# Side-chain preferences of a nanobody designed against an XRE family regulator

The target is a DNA-binding XRE family transcriptional regulator from Flavobacteriales.

Target sequence: MQILRLKEVLAEKNIKSKKLAELVSVTEASISNLVKGDSLPRKDLLIAIAKALDVDVRDLFISTKESVSERIFIQNEDGSFKPIGEIEVRH

Starting nanobody, numbered sequentially along the chain: QLQLVESGGGLVQAGGSMRLSCAASRNVINYLMGWHRQAPGKQRELVAHILDTFTNYADSVKGRFTISRDNTKNTVYLQMNSLKVEDTAVYYCAAYDFPTDEEYWGQGTQVTVSS

Structure prediction before any mutation:
């Protein structure tokens, strides 16, 4: 199952694969592997891609759950989590 | 290797409608398909493109033009309604493959909107 929606985000932003490779300073082969779903980017590359495409990191991933509400948490200084709201995650 | 052939262009009065077709020589289900246009003295501009069910339109045509595809016929359509003189241009079909960064273009079809 492919979990990266990079090709779709590129289409939404009207950006070609070669241009992305240039913007994040990687090879065209690296971008090709990502858009085909053959690999996932490492953390640094993922962040660079999100910045270059002007999207949230979460926008680069598909939803793996259908029609659910998800809790939003922040982490307290002691490491525990505090719920602060909900977001509806649906088709 | 991939051939694109546009059809459906011609002369139409302002306010009228027209449908362009782009027949591909083979399966294009995984391509970003699109329509671009070039008016006299202007640069070629994106009109609309489609990937799977995602569609996007230039601001100047939103609400008036609809891109669609029939994958069983390897064909992409542009339904143009409420045509304006400003829509006069040569319209080109394009196909783009993200994995290979390869781009294919048709020869274009003239659309002329008279007042």

All structures and binding outcomes described here are computed predictions, not measurements.

## The CDR3 and CDR2 loops

Step 1 makes the change D101E in the binder's CDR3, and the variant scores far below the starting design. D101 lies against target K18 and hydrogen-bonds to its backbone, close to the like charge of target E28. With glutamate, no reliable bound arrangement is predicted. Since the charge is unchanged, the extra methylene may carry the carboxylate out of position or too near E28.

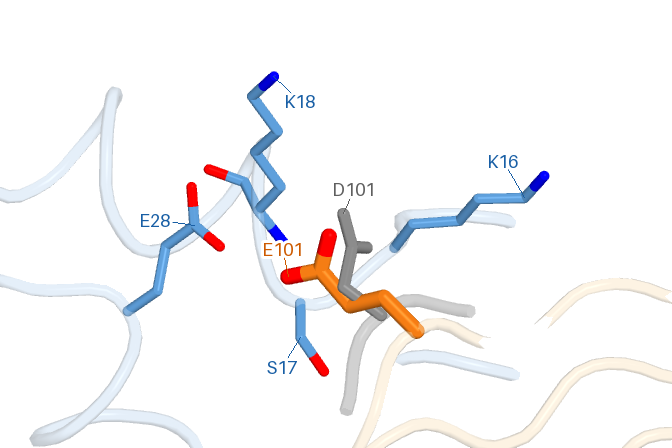
D101E beside target K16, S17, K18 and E28, with the old side chain in gray, the new one in orange and target residues in blue. These views use one predicted model apiece and draw its polar contacts as dashes; the discussion ignores those that don't recur across predictions.

Step 2 combines F54K in CDR2 with Y96Q in CDR3, and predicted affinity decreases sharply. In the starting design, F54 rests on target A11 and E12, while Y96 lies against target K16 and hydrogen-bonds to the backbone of S17. The variant cannot be placed on the target with confidence. Trading aromatic rings for flexible polar chains plausibly removes packing surface, but the two effects cannot be separated.

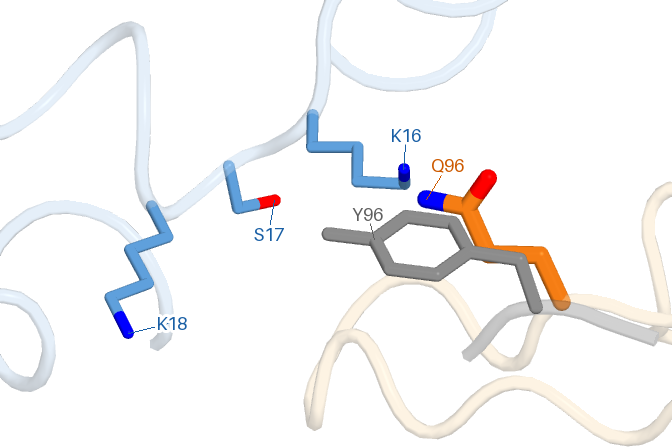
Y96Q with target K16, S17 and K18.

In step 3, F98H in CDR3 greatly underperforms the starting design in silico. F98 covers target L10, A11 and K7, all on a helix, and its backbone hydrogen-bonds to target S17. Histidine leaves the complex poorly defined, perhaps because its smaller, more polar ring is a poor match for a largely hydrocarbon patch.

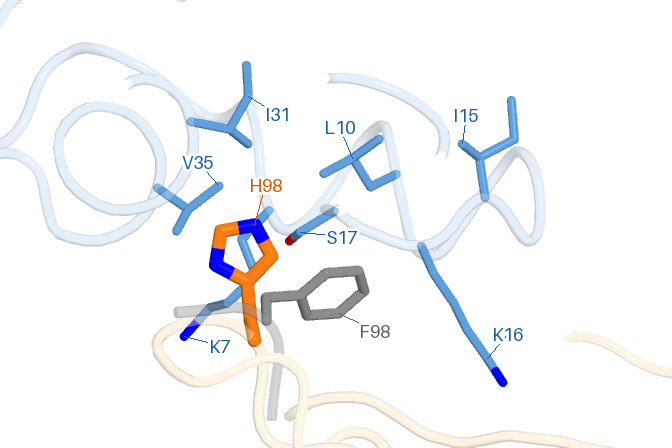
F98H overlaid on the earlier design's pose, near target K7, L10, S17 and V35.

Step 4 introduces F54Y in CDR2, which scores about level with the starting design. Tyrosine keeps the contact with target E12 but loses the one with A11, while binder F98 gains contact with target V35. The added hydroxyl finds no hydrogen-bond partner on the target, and the change is not kept.

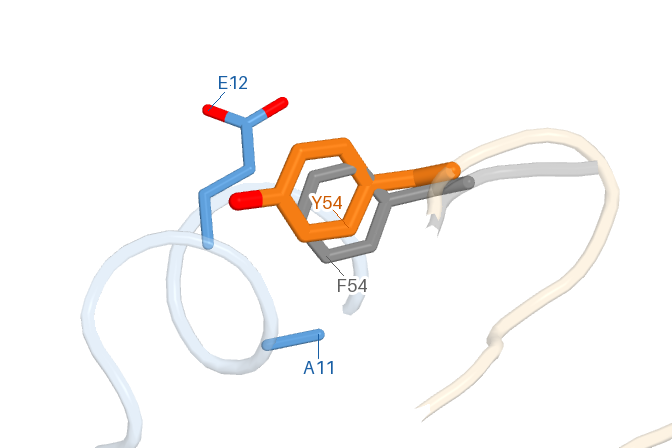
F54Y beside target A11 and E12.

Step 5 pairs F54L in CDR2 with P99L in CDR3, and predicted affinity increases. L54 sits against target E8 and E12, where phenylalanine meets A11 and E12. Nearby, binder H49 gains packing against target A11, and binder N56 forms a hydrogen bond to the backbone of target E12. L99 keeps proline's contacts, touching target V35 and K36 with a backbone hydrogen bond to S32. CDR2 may settle more closely on the helix, or leucine may fit position 99 better; neither change is isolated. Both are carried forward in the best design so far.

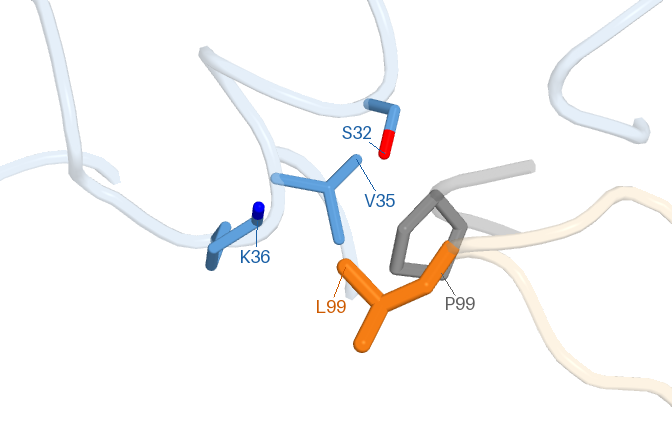
P99L with target S32, V35 and K36.

## Around target A11 and K18

With F98L in CDR3, step 6 scores far below the best design so far. Phenylalanine spans target K7, L10 and A11, whereas the leucine variant has no dependable modelled position. Leucine is also nonpolar, so hydrophobicity alone seems insufficient, and the patch may need the breadth of a flat six-membered ring.

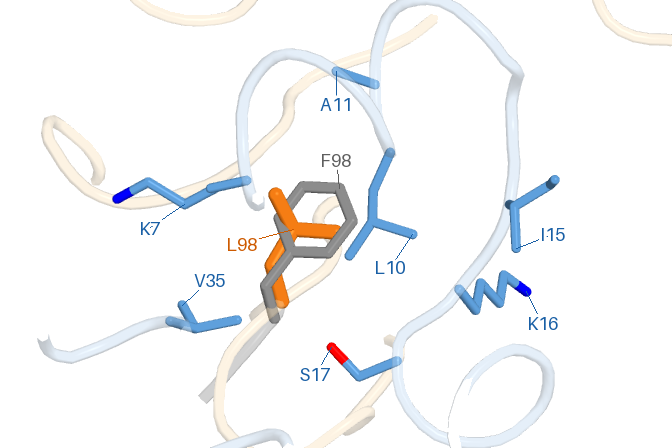
F98L overlaid on the earlier design's pose, near target K7, L10, A11 and V35.

Step 7 makes the CDR2 change H49W, and predicted affinity decreases steeply. H49 fits against target A11 and N14 and hydrogen-bonds to the backbone of A11. Tryptophan also carries a ring NH, yet it yields no convincing complex. Its larger ring may be unable to present that donor in the space available.

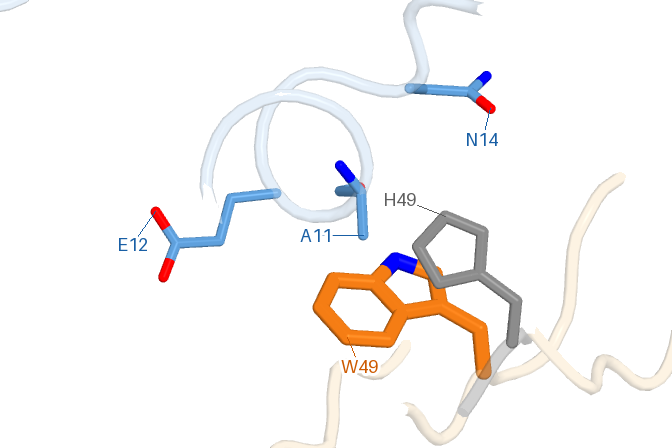
H49W beside target A11, E12 and N14.

Step 8 joins L51Q in CDR2 to F98Q in CDR3, and the pair underperforms in silico by a wide margin. L51 contacts target K7, E8 and A11, and F98 shares K7 and A11 while also reaching L10. With glutamine at both positions, the binder's placement is uncertain. Polar amides probably cover this helix face poorly, although the share due to each change is unknown.

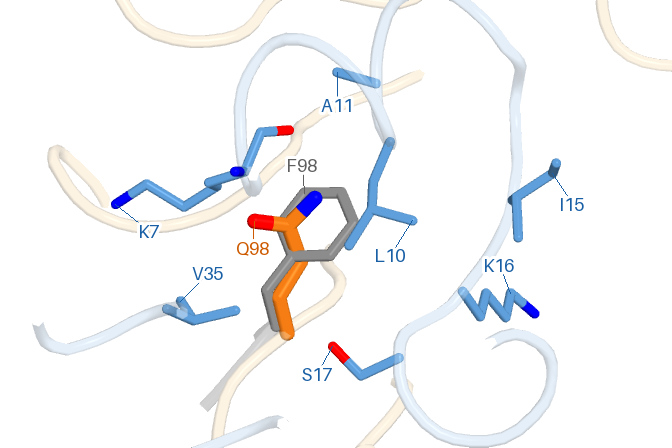
F98Q overlaid on the earlier design's pose, among target K7, L10, A11 and V35.

In step 9, the CDR3 changes F98Y and D101T together score far below the best design so far. Neither the ring's packing on target K7, L10 and A11 nor the hydrogen bond from position 101 to target K18 can be traced, because the modelled complex is unreliable. Tyrosine adds a hydroxyl, while threonine replaces a carboxylate with a neutral, branched group. This step alone cannot show which matters.

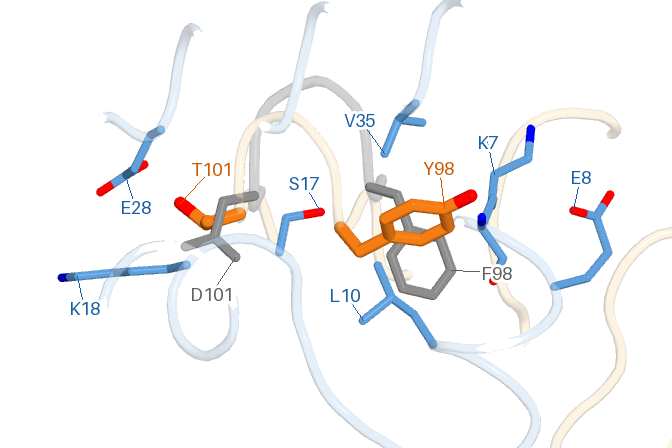
F98Y and D101T overlaid on the earlier design's pose, with target K7, L10, S17, K18 and E28.

Step 10 introduces H49K in CDR2, and predicted affinity decreases. Lysine retains the hydrogen bond to the backbone of target A11 and adds one to N14, but lacks histidine's packing on those residues. Binder L32 gains contact with target A11, while binder L51 loses it and binder N56 loses its bond to target E12. A flexible donor apparently cannot replace a compact ring that helps seat the loop.

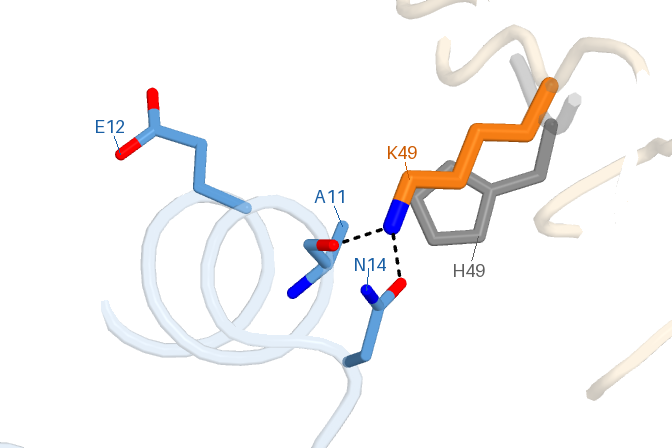
H49K with target A11, E12 and N14.

Step 11 tests D101N in CDR3, which falls far below the best design so far in silico. Asparagine is close in size to the aspartate that bonds to the backbone of target K18, yet no well-defined complex emerges. Read alongside D101E, this suggests that both short reach and negative charge matter. A carboxylate is a strong hydrogen-bond acceptor and suits a lysine-rich stretch, which may outweigh its proximity to target E28.

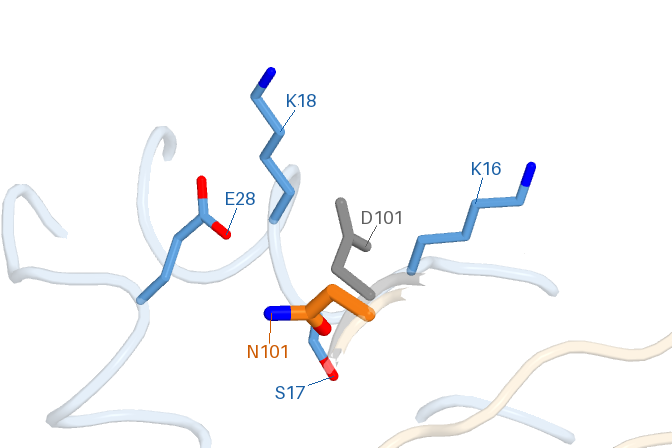
D101N overlaid on the earlier design's pose, beside target K16, S17, K18 and E28.

## The CDR1 edge and the helix bearing target V35

Step 12 makes the change N30D in CDR1, and the variant outperforms the best design so far in silico. N30 has no persistent contact with the target, and D30 only grazes target K7. So slight a contact does not explain the gain, although longer-range attraction between aspartate and lysine is a possible cause. D30 is carried forward.

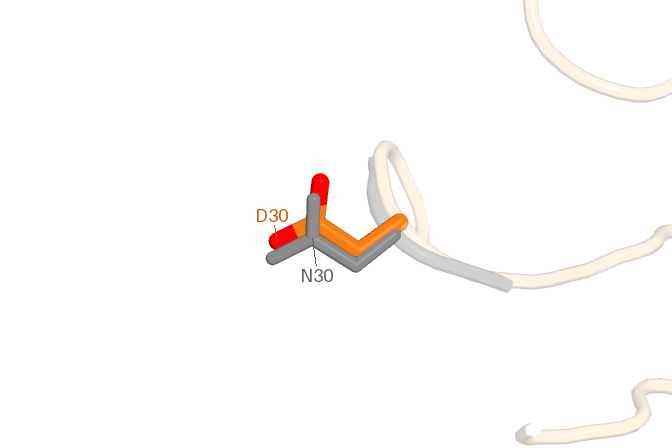
N30D in the binder, with no target residue close enough to be drawn.

With L99I in CDR3, step 13 increases predicted affinity. Like leucine, isoleucine lies against target V35 and K36 and makes a backbone hydrogen bond to S32, so its contacts offer no explanation. Branching nearer the main chain may steady the loop or fit the helix surface more snugly. I99 joins D30 and L54 in the best design so far.

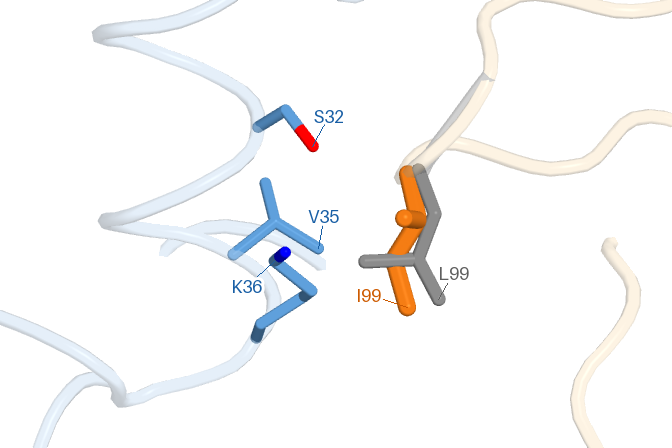
L99I beside target S32, V35 and K36.

## Packing positions in CDR3 and CDR2

Step 14 introduces Y96M in CDR3 and scores far below the best design so far. Y96 lies along target K16, a loop residue, and hydrogen-bonds to the backbone of S17. The methionine variant has no trustworthy bound geometry. A thin, flexible chain probably gives the lysine less surface to rest on than a ring does.

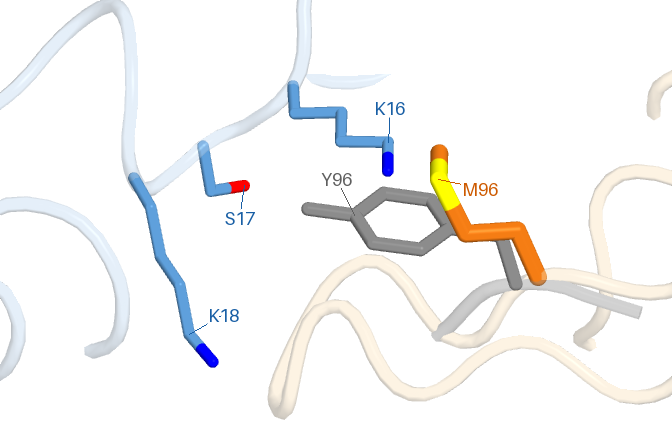
Y96M with target K16, S17 and K18.

Step 15 combines Y96L and F98M in CDR3, and predicted affinity decreases greatly. L96 hardly reaches target K16 and lacks tyrosine's hydrogen bond to S17. M98 retains contact with target K7, L10 and A11 and the backbone bond to S17, but misses V35, which F98 reaches in the best design so far. Binder I99 also loses target V35, while binder D101 gains contact with target S17 and is no longer close to E28. The loop seems less well packed without its rings, though neither change can be singled out.

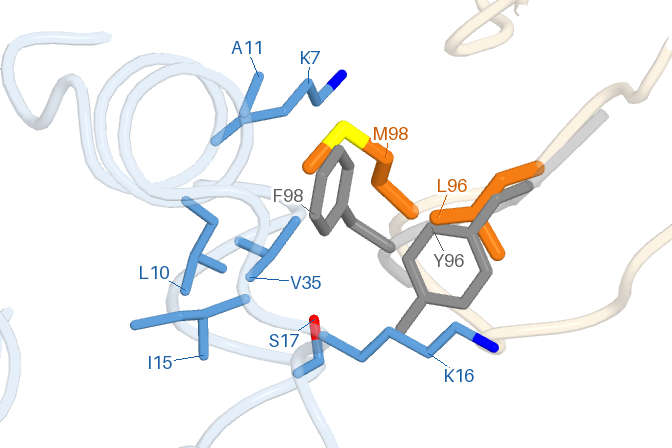
Y96L and F98M among target K7, L10, A11, K16, S17 and V35.

In step 16, Y96W in CDR3 underperforms heavily in silico. In place of tyrosine's contacts with target K16 and S17, the prediction offers no settled interface. An aromatic side chain is evidently not enough: with both methionine and tryptophan disfavored, the site appears to select for tyrosine's particular shape, possibly including its hydroxyl.

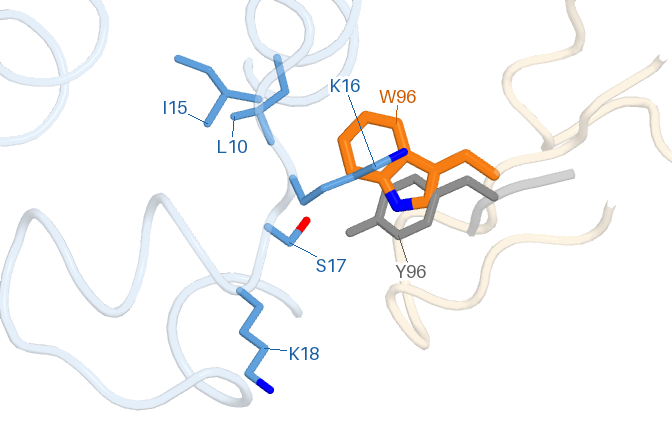
Y96W near target L10, I15, K16, S17 and K18.

Step 17 applies F98L to the design that now carries D30 and I99, and it scores far below that design. F98 here bridges target K7, L10, A11 and V35, whereas leucine again leaves the binding mode unresolved. The gains at other positions do not appear to compensate for the missing ring.

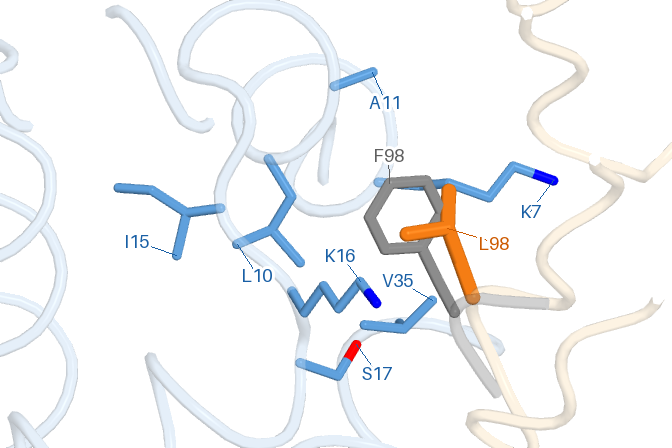
F98L with target K7, L10, A11 and V35.

Step 18 makes F98Y alone, and predicted affinity is essentially unchanged. Tyrosine preserves the packing on target K7, L10, A11 and V35 and the backbone bond to S17, and adds a hydrogen bond to the backbone of A11. That bond may only repay the cost of removing water from the hydroxyl, and F98 stays. The result points to D101T as the likelier cause of the loss in step 9, although the two backgrounds differ.

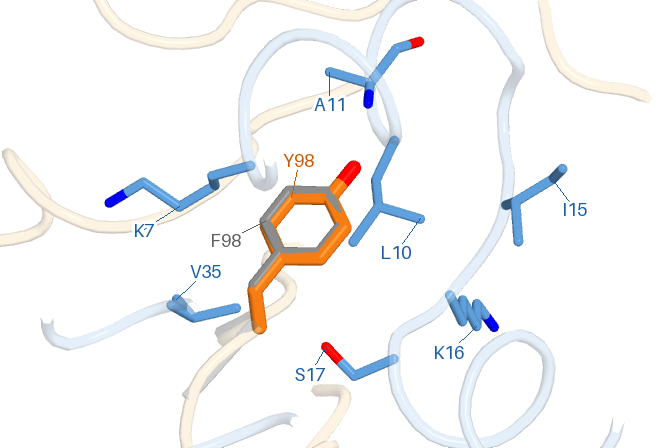
F98Y among target K7, L10, A11, S17 and V35.

Step 19 pairs L51I in CDR2 with I99V in CDR3, and the variant scores below the best design so far. I51 keeps contact with target K7 but loses leucine's contacts with E8 and A11. Binder H49 also loses its packing on target N14, while binder L32 comes to touch target A11. V99 has the same partners as isoleucine. The visible losses cluster in CDR2, but a cost from the smaller valine cannot be excluded, and neither change is kept.

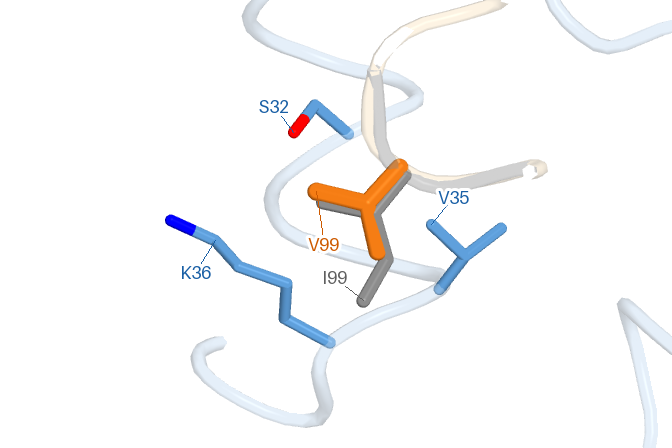
I99V beside target S32, V35 and K36.

## The interface as a whole

The best design overall is that of step 13. It differs from the starting design by N30D, F54L and P99I, scores far above it, and has a confidently predicted interface.

Final sequence: QLQLVESGGGLVQAGGSMRLSCAASRNVIDYLMGWHRQAPGKQRELVAHILDTLTNYADSVKGRFTISRDNTKNTVYLQMNSLKVEDTAVYYCAAYDFITDEEYWGQGTQVTVSS

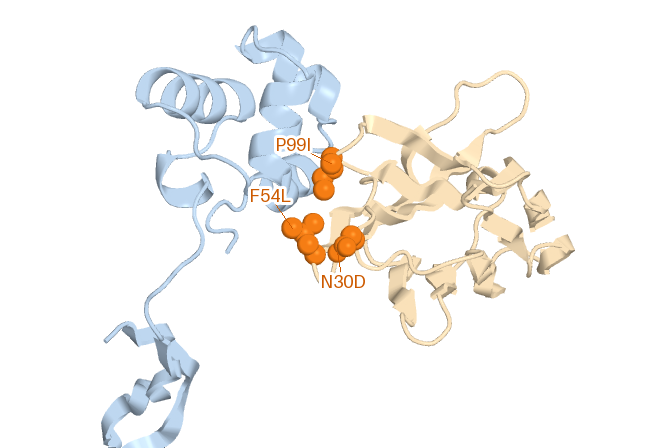
The whole final complex, with the target in pale blue, the binder in pale orange and the side chains that differ from the start as orange spheres.

The predictions favor a binder anchored by CDR3 positions 96, 98 and 101. Position 98 needs a six-membered aromatic ring, phenylalanine or tyrosine, across target K7, L10, A11 and V35. Position 96 prefers tyrosine against target K16 and S17, and position 101 prefers aspartate at the backbone of target K18. At position 99, isoleucine is favored over leucine against target V35 and K36. Binder E103 forms a salt bridge with target K16, but its importance is untested.

In CDR2, the predictions favor a compact histidine at position 49, against target A11 and N14. Leucines at 51 and 54 cover the helix from target K7 to E12, although the evidence for each comes from paired changes, and binder N56 bonds to the backbone of target E12. In CDR1, aspartate is preferred to asparagine at position 30, near target K7.

The changes to avoid are histidine or leucine at 98, methionine or tryptophan at 96, a longer or neutral side chain at 101, and tryptophan or lysine at 49. Paired changes that replace packing residues with flexible polar ones are also strongly disfavored. In these models, the target asks for closely fitted shapes, and chemical similarity alone is a poor guide to what it accepts.